# A nanobody against holo-[acyl-carrier-protein] synthase

The target is bacterial holo-[acyl-carrier-protein] synthase: MITGIGVDIIQLRRIKNAIERWQERFISRVYTQGEINYCRRQKMEFIHFAARFAAKEATMKALGRRVGWENIEIINDERGKPSIKLSDGVRGVAMEQQAEKIFLSLSHDGAYAIAQVVTTK

The starting nanobody, numbered sequentially along its chain: EVQLVESGGGLVQPGGSLRLSCAASDYTISNAAVGWYRQAPGKGREFVAAISGSGSTNYADSVKGRFTISRDNSKNTVYLQMNSLRAEDTAVYYCAAPKNSETFQLYWGQGTQVTVSS

Modelled complex:
């Protein structure tokens, strides 16, 4: 049973500009160290940063609750499949919303990245 | 093997109180989110309350002000204090905890029956 849906689309330029202007101040406010390490290993790192930003926003929409970006971590398995890890405080919100499973899909094309999140019982 | 064991259920009159316990074995609750859920006959399972590892609490609207979730790390146990009980609180109560930090999958207890009846 679906308990929430969220979608977010973000311009890659917006994320690229924020990183170039604010550098570590922006990055450390939004991303976990694990996310930073992952994105920095990739070709075209800004795409991966943007996708993660969109995923965090989509997750908040699916849960119906605003939380800090760093409390929603996108992790990748050894084959690169993304999934969502929530910090301790946000886990309580997920339990309240009966979000027992969270599914994530990411895509990018041209100037945009998009993320969709579905939560189920 | 991980086990969550609920206890403290029973028969109580409207307006009464019960305290449920969820004792964990092979699972350390001190840094884990733990939730209480309930299921009445013929209905789906619904959220009741949760406590995070840091101690933040969340409650369903139907129980706010009447139920209190708490944790005793020395006993590896989470409690649900239920006050001002009503007939609609009649259900099997389950506790649940995450299997690990990277998924939302939960361990579930077997449940304890709470019956509120005159």
């Amino acid at each position: 049973m679906i308990t929430g849906i969220g979608v977010d689309i973000i311009q890659l330029r917006r994320i690229k500009n924020a990183i170039e202007r604010w550098q570590e101040r922006f990055i450390s406010r939004v991303y976990t160290q694990g996310e930073i390490n992952y994105c920095r290993r990739q070709k075209m790192e800004f795409i991966h940063f943007a996708a993660r930003f969109a995923a965090k926003e989509a997750t908040m929409k699916a849960l119906g609750r605003r939380v800090g970006w760093e409390n929603i971590e996108i992790i990748n398995d050894e084959r690169g499949k993304p999934s969502i890890k929530l910090s301790d405080g946000v886990r309580g919100v997920a339990m309240e919303q009966q979000a027992e499973k969270i599914f994530l899909s990411l895509s990018h094309d041209g100037a945009y990245a998009i993320a969709q999140v579905v939560t189920t019982k | 093997e991980v086990q969550l064991v609920e206890s403290g259920g029973g028969l109580v009159q409207p307006g009464g109180s019960l305290r449920l316990s969820c004792a964990a074995s092979d699972y350390t609750i001190s840094n884990a989110a733990v939730g209480w859920y309930r299921q009445a006959p013929g209905k789906g399972r619904e959220f009741v309350a949760a406590i995070s590892g840091s101690g933040s609490t969340n409650y369903a609207d139907s129980v706010k002000g009447r139920f209190t979730i708490s944790r005793d790390n020395s006993k590896n146990t989470v409690y649900l204090q239920m006050n001002s009980l009503r007939a609609e609180d009649t259900a099997v109560y389950y506790c649940a905890a995450p299997k690990n930090s990277e998924t939302f999958q939960l361990y579930w207890g077997q449940g304890t029956q709470v019956t509120v009846s005159s």

Every structure and outcome here is a computational prediction, not a measurement.

## CDR2 and the neighbouring loops

What does Ala50→Tyr + Asn58→Tyr + Asn100→Gly do to the nanobody? Ala50 rests on target Met95, Asn58 hydrogen-bonds to target Glu96, and Asn100 makes a backbone hydrogen bond with target Arg91.

Result: The candidate is expected to be a weaker binder than the start, and has no reliable pose. A ring at position 50 may crowd Met95, though the swaps cannot be separated.

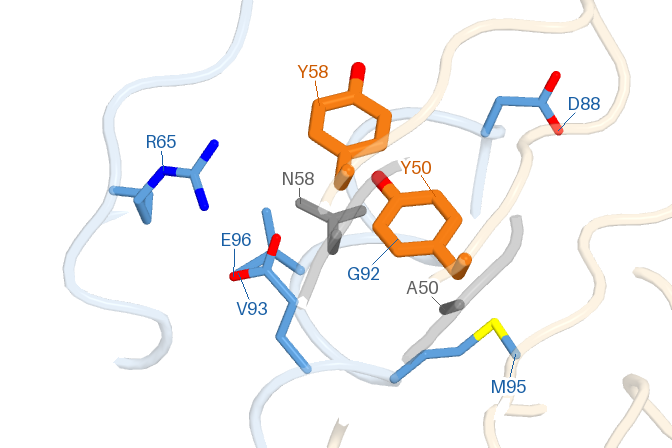
Asn58→Tyr and Ala50→Tyr near target Met95 and Glu96, with old side chains gray, new ones orange and target residues blue. The close-ups each come from a single predicted structure, whose polar contacts are dashed; some don't hold up in repeat predictions, and the text doesn't count them.

How about Ser52→Thr + Asn58→Tyr? Ser52 touches and hydrogen-bonds to target Asp88, while Asn58 engages target Glu96.

Result: A stronger binder is expected, and it becomes the running best. Thr52 keeps the Asp88 bond, Tyr58 lies against target Gly92 and Val93, and binder Phe104 gains target Ala99. Glycine leaves a helix surface exposed, which plausibly suits a flat ring.

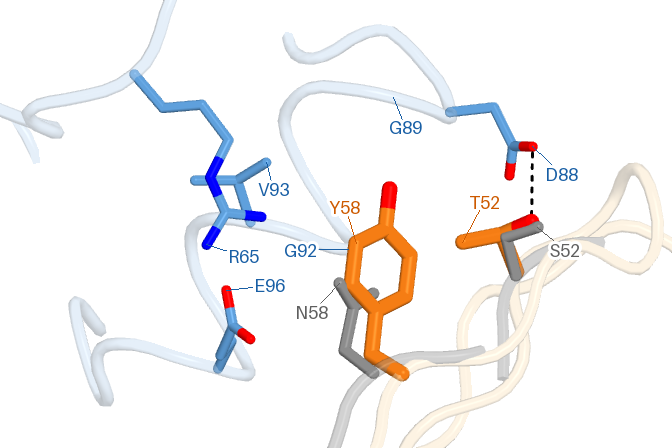
Asn58→Tyr and Ser52→Thr with target Asp88, Gly92 and Val93.

What follows from Gly35→Arg + Phe104→Tyr? Gly35 grazes target Met95, and Phe104 nestles among target residues including Leu86, Val90, Ala94 and Ile102.

Result: This candidate is expected to be a much weaker binder than the running best. No dependable pose emerges, perhaps because a long, charged arginine cannot fit where glycine sat.

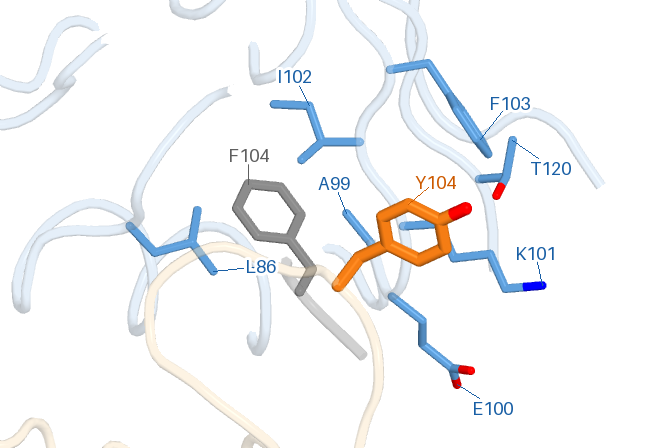
Phe104→Tyr laid onto the earlier design's pose, near target Leu86, Ala99 and Ile102.

Where does Ser54→Arg + Asn100→Val + Leu106→Val lead? Ser54 bonds to target Asp88 through both backbone and side chain, Asn100's backbone bonds to target Arg91, and Leu106 touches target Glu100.

Result: We expect a far weaker binder. Arginine might seem a natural partner for Asp88, but without a trustworthy pose, contacts cannot explain the loss.

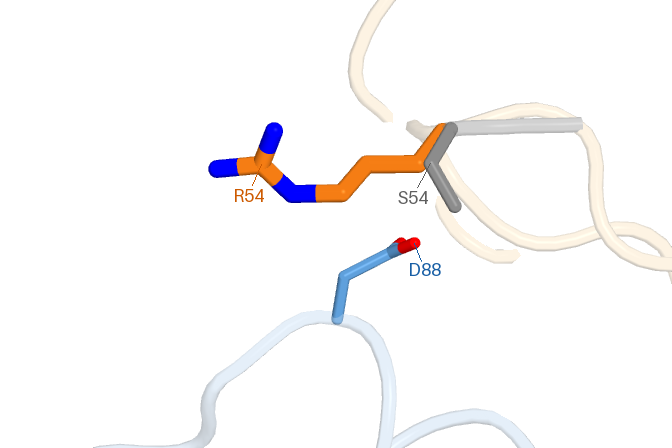
Ser54→Arg laid onto the earlier design's pose, beside target Asp88.

What happens when Ser54→Ile + Tyr58→Phe removes two hydroxyls? Ser54 bonds to target Asp88, and Tyr58 covers target Gly92 and Val93.

Result: Expected binding is about the same, so the running best stays. Ile54 retains the backbone bond and Phe58 the packing, although binder Pro98 loses target Arg91. Both hydroxyls appear dispensable.

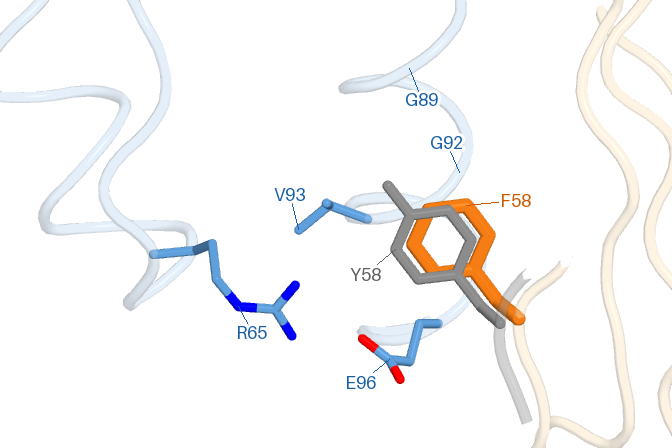
Tyr58→Phe beside target Gly89, Gly92 and Val93.

And Tyr58→Lys + Ala96→Thr? Tyr58 lies on target Gly92 and Val93, while Ala96 only brushes target Met95.

Result: The expectation is a much weaker binder, with no convincing pose. Lysine lacks the flat face shared by tyrosine and phenylalanine, but a branched threonine near Met95 could also be responsible.

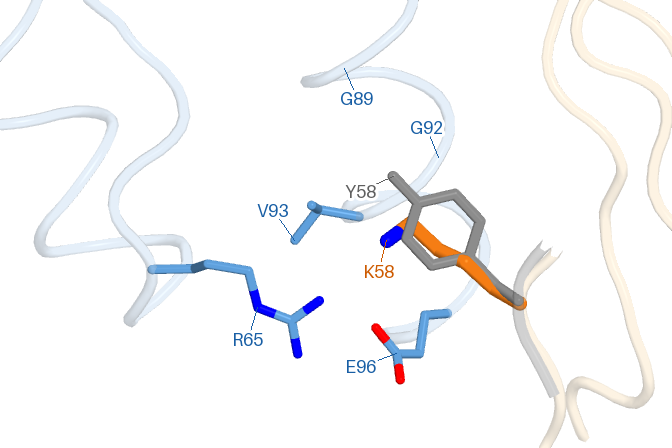
Tyr58→Lys near target Gly92, Val93 and Glu96.

## CDR3 around target Arg91

What if a proline changes places in CDR3, through Pro98→Ser + Thr103→Pro? Pro98 leans on target Arg91 and Met95, and Thr103 hardly reaches target Leu86 and Arg91.

Result: This is expected to be a much stronger binder and takes over as the running best. Ser98 hydrogen-bonds to Arg91, as do binder Asn100 and the backbones of binder Lys99 and Glu102. Pro103 meets target Ser83, while binder Phe104 loses target Lys101. Since proline restricts the backbone, the pair probably reshapes the loop around the arginine.

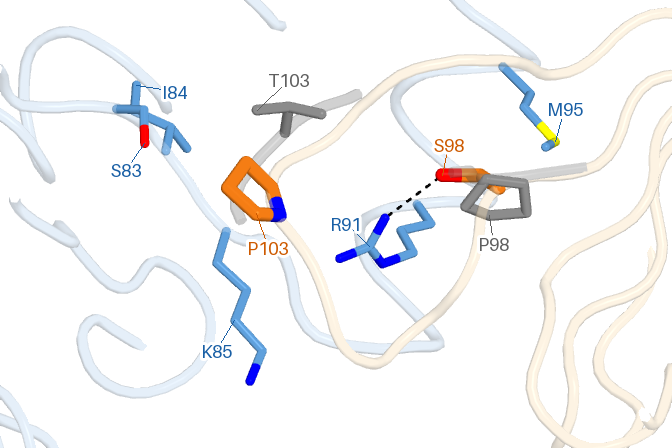
Thr103→Pro and Pro98→Ser, with the old binder laid onto the new pose near target Ser83 and Arg91.

How does Ala33→Phe + Pro103→Gln fare? Ala33 sits against target Met95, and Pro103 against target Ser83.

Result: A far weaker binder is expected, and its pose is uncertain. The ring may be too large for position 33, or the loop may loosen without proline.

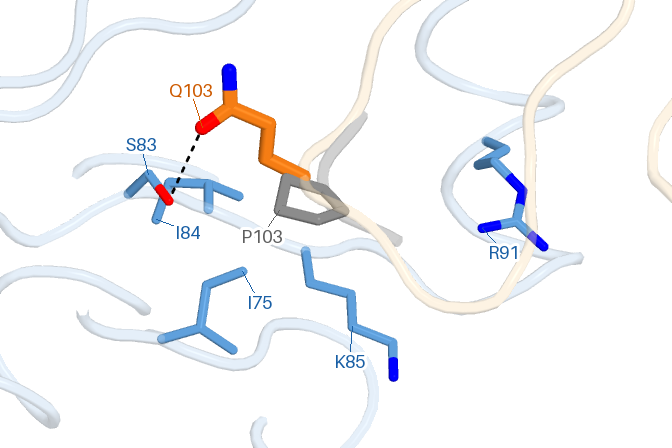
Pro103→Gln near target Ile75, Ser83 and Ile84.

What comes of Gly53→Ala + Lys99→Leu + Asn100→Leu? The backbones of Gly53 and Lys99 bond to target Asp88 and Arg91 respectively, and Asn100 hydrogen-bonds to both.

Result: The candidate is expected to be a stronger binder, and all three swaps enter the running best. Ala53 and Leu99 keep their backbone bonds. Leu100 packs against both target residues and bonds to Arg91 through its backbone. Added nonpolar contact may help, as may removing a positive charge near Arg91.

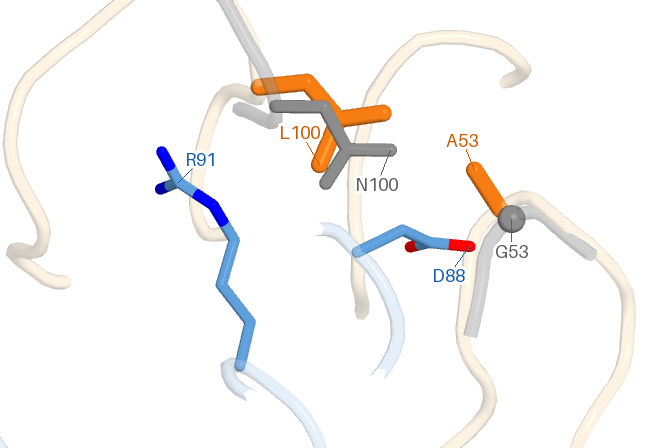
Asn100→Leu and Gly53→Ala with target Asp88 and Arg91.

## The pocket around binder position 104

What does Glu102→Met + Phe104→Tyr change? Glu102's backbone bonds to target Arg91. Phe104 pairs backbones with target Ile84 and sits among target Leu86, Arg91, Ala94, Ala99, Glu100 and Ile102.

Result: We expect neither a stronger nor a weaker binder, and the running best holds. Those contacts survive, and Tyr104 adds a bond to Ala99's backbone. Tyrosine evidently can fit, which casts suspicion on Arg35 in the earlier pairing.

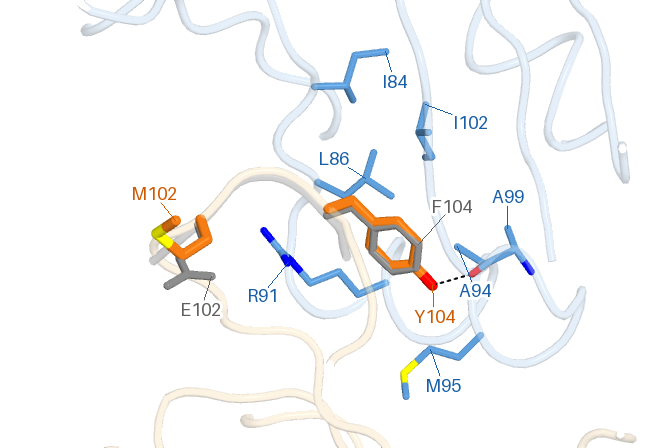
Phe104→Tyr and Glu102→Met with target Ile84, Arg91 and Ala99.

What about the more polar Leu100→Thr + Phe104→Glu? Leu100 touches target Asp88 and Arg91, and Phe104 fills the pocket beside target Leu86.

Result: A weaker binder is expected. Glu104 forms a salt bridge with Arg91 but gives up target Ala94, Ala99 and Glu100, while Thr100 keeps only Asp88. The charge pair apparently cannot repay the lost contacts.

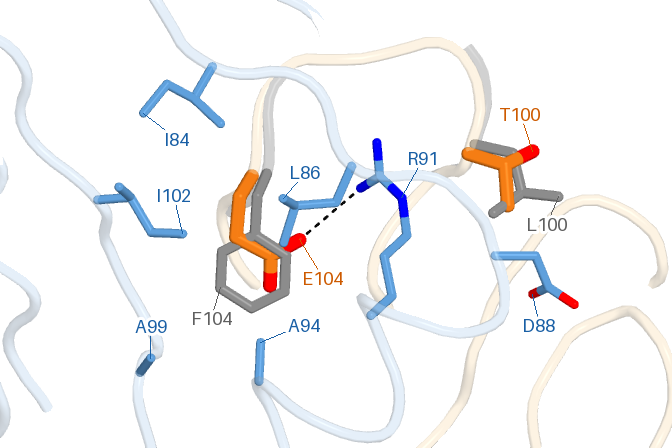
Phe104→Glu and Leu100→Thr near target Leu86, Asp88 and Arg91.

How does the interface respond to Gly35→Gln + Phe104→Trp? Gly35 scarcely meets target Met95, while Phe104 lies between target Leu86 and Ile102.

Result: This candidate is expected to be a far weaker binder and finds no reliable pose. Both swaps add bulk, so either site could be overcrowded.

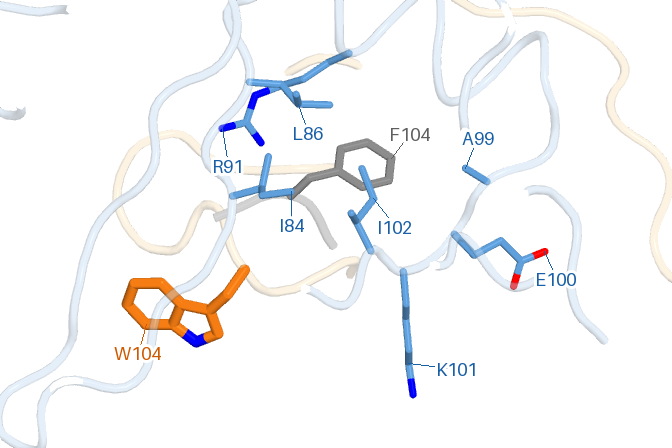
Phe104→Trp laid onto the earlier design's pose, among target Leu86, Ala99 and Ile102.

What of Ser98→Ile + Phe104→Trp + Leu106→Met? Ser98 bonds to target Arg91, Phe104 occupies its pocket, and Leu106 touches target Met95 and Glu100.

Result: Here we expect a much weaker binder. Trp104 stays in the pocket and bonds to the backbones of target Ala99 and Glu100, and Met106 keeps leucine's partners. Ile98 packs against Arg91 and Met95 but cannot replace serine's hydrogen bond, which is one possible cause.

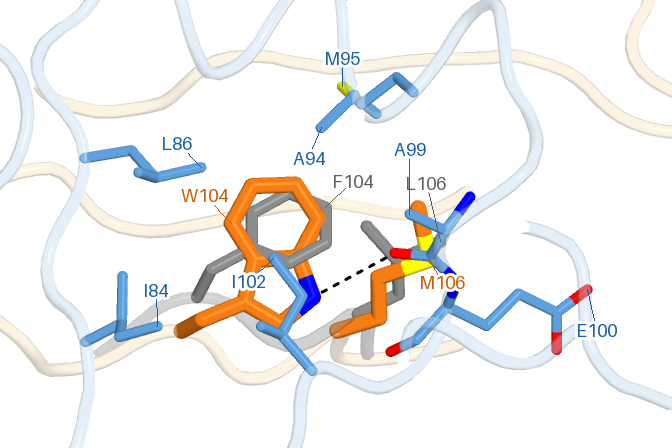
Phe104→Trp and Leu106→Met with target Met95, Ala99 and Glu100.

## The rim along target Asp88 and Ser83

What does Ala33→His + Glu102→Tyr bring? Ala33 now rests on target Arg91, which also bonds to Glu102's backbone.

Result: The candidate is expected to be a far weaker binder, with no credible pose. Position 102 has tolerated methionine, whereas both rings at 33 accompany large losses, suggesting little room there.

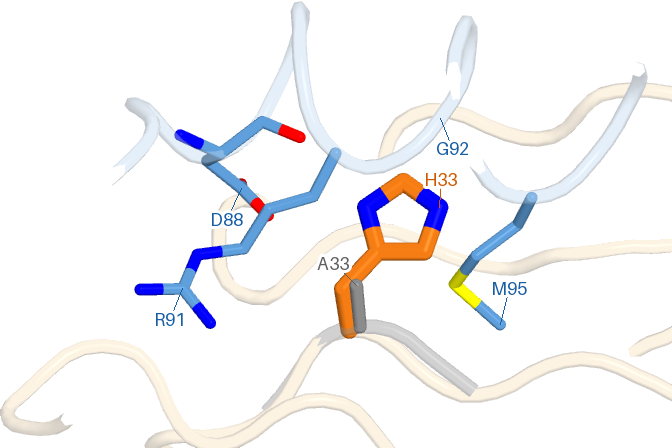
Ala33→His near target Arg91 and Met95.

Where does Thr52→His + Leu100→Trp take us? Thr52 hydrogen-bonds to target Asp88, and Leu100 contacts both Asp88 and target Arg91.

Result: A much weaker binder is expected. His52 touches target Asp88, Gly89 and Gly92 without the hydrogen bond, Trp100 makes only glancing contact, and binder Tyr58 loses its bond to Gly89's backbone. The larger rings probably disturb a close fit.

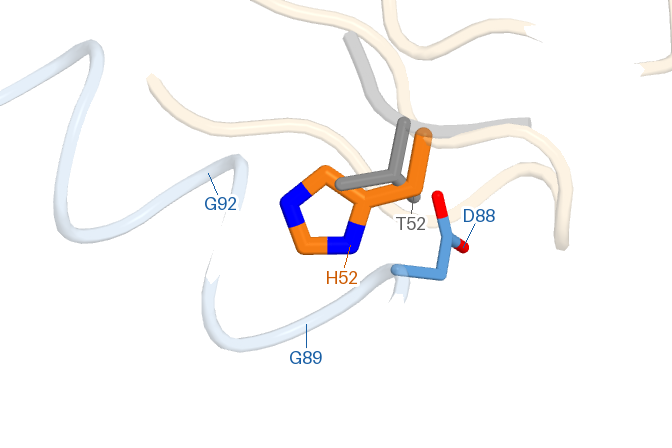
Thr52→His beside target Asp88, Gly89 and Gly92.

What is the effect of Pro103→Met + Leu106→Lys? Pro103 lies on target Ile75 and Ser83, and Leu106 on target Met95 and Glu100.

Result: The expectation is a far weaker binder. Met103 also reaches target Ile84 and Lys85, and Lys106 keeps leucine's partners without forming a salt bridge. However, the backbone bonds from binder Leu100 to target Arg91 and binder Phe104 to Ile84 vanish, suggesting that proline holds the loop in register.

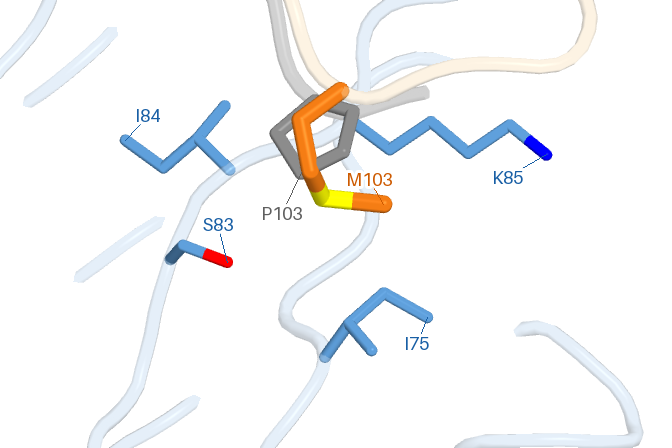
Pro103→Met with target Ile75, Ser83, Ile84 and Lys85.

How does Pro103→Arg + Phe104→Ile turn out? Pro103 touches target Ile75 and Ser83, and Phe104 spans the pocket from target Leu86 to Ala99.

Result: This is expected to be a much weaker binder. Arg103 merely skims the target. Ile104 keeps the backbone bond to target Ile84 but packs only against target Leu86 and Ile102, so nonpolar character alone may not fill the pocket.

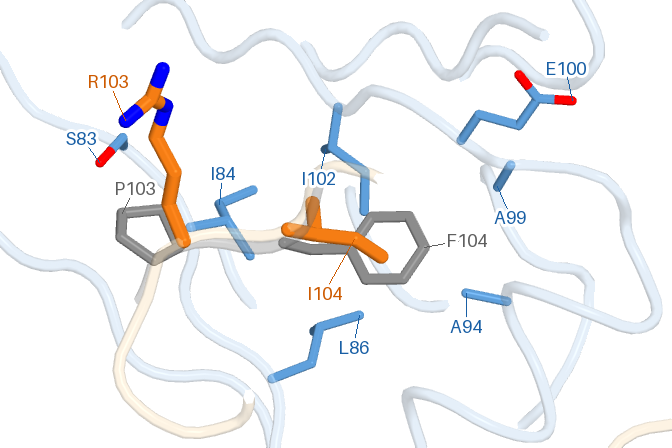
Phe104→Ile and Pro103→Arg near target Ser83, Leu86 and Ile102.

## The whole interface

The overall best carries Ser52→Thr + Gly53→Ala + Asn58→Tyr + Pro98→Ser + Lys99→Leu + Asn100→Leu + Thr103→Pro. It has a confidently modelled interface and is expected to be a much stronger binder than the start.

Its sequence: EVQLVESGGGLVQPGGSLRLSCAASDYTISNAAVGWYRQAPGKGREFVAAITASGSTYYADSVKGRFTISRDNSKNTVYLQMNSLRAEDTAVYYCAASLLSEPFQLYWGQGTQVTVSS

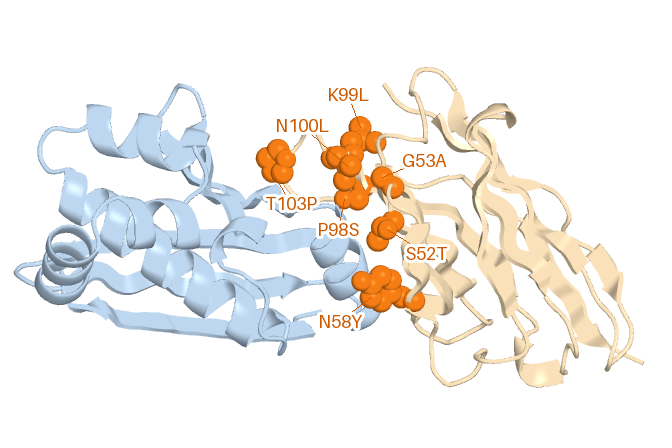
The final complex, target pale blue and binder pale orange, with side chains that differ from the start as orange spheres.

What does this target want? The predictions favor a CDR3 that surrounds target Arg91 with hydrogen bonds, from Ser98 and the backbones of binder residues 99, 100 and 102. They favor proline at 103, leucine at 100, and phenylalanine or tyrosine at 104 for the pocket lined by target Leu86, Ala94, Ala99 and Ile102.

In CDR2, they favor a small hydroxyl side chain at 52 and backbone bonds from 53 and 54 for target Asp88, plus an aromatic ring at 58 over target Gly92 and Val93. Binder Phe47 and Leu106 remain against target Met95, and binder Arg45 keeps its salt bridge to target Glu100.

The predictions disfavor bulk at binder positions 33, 35, 50 and 52, charge at 58 or 104, tryptophan at 100 or 104, and replacing Pro103. Because the swaps come in groups, these preferences are inferences about each position.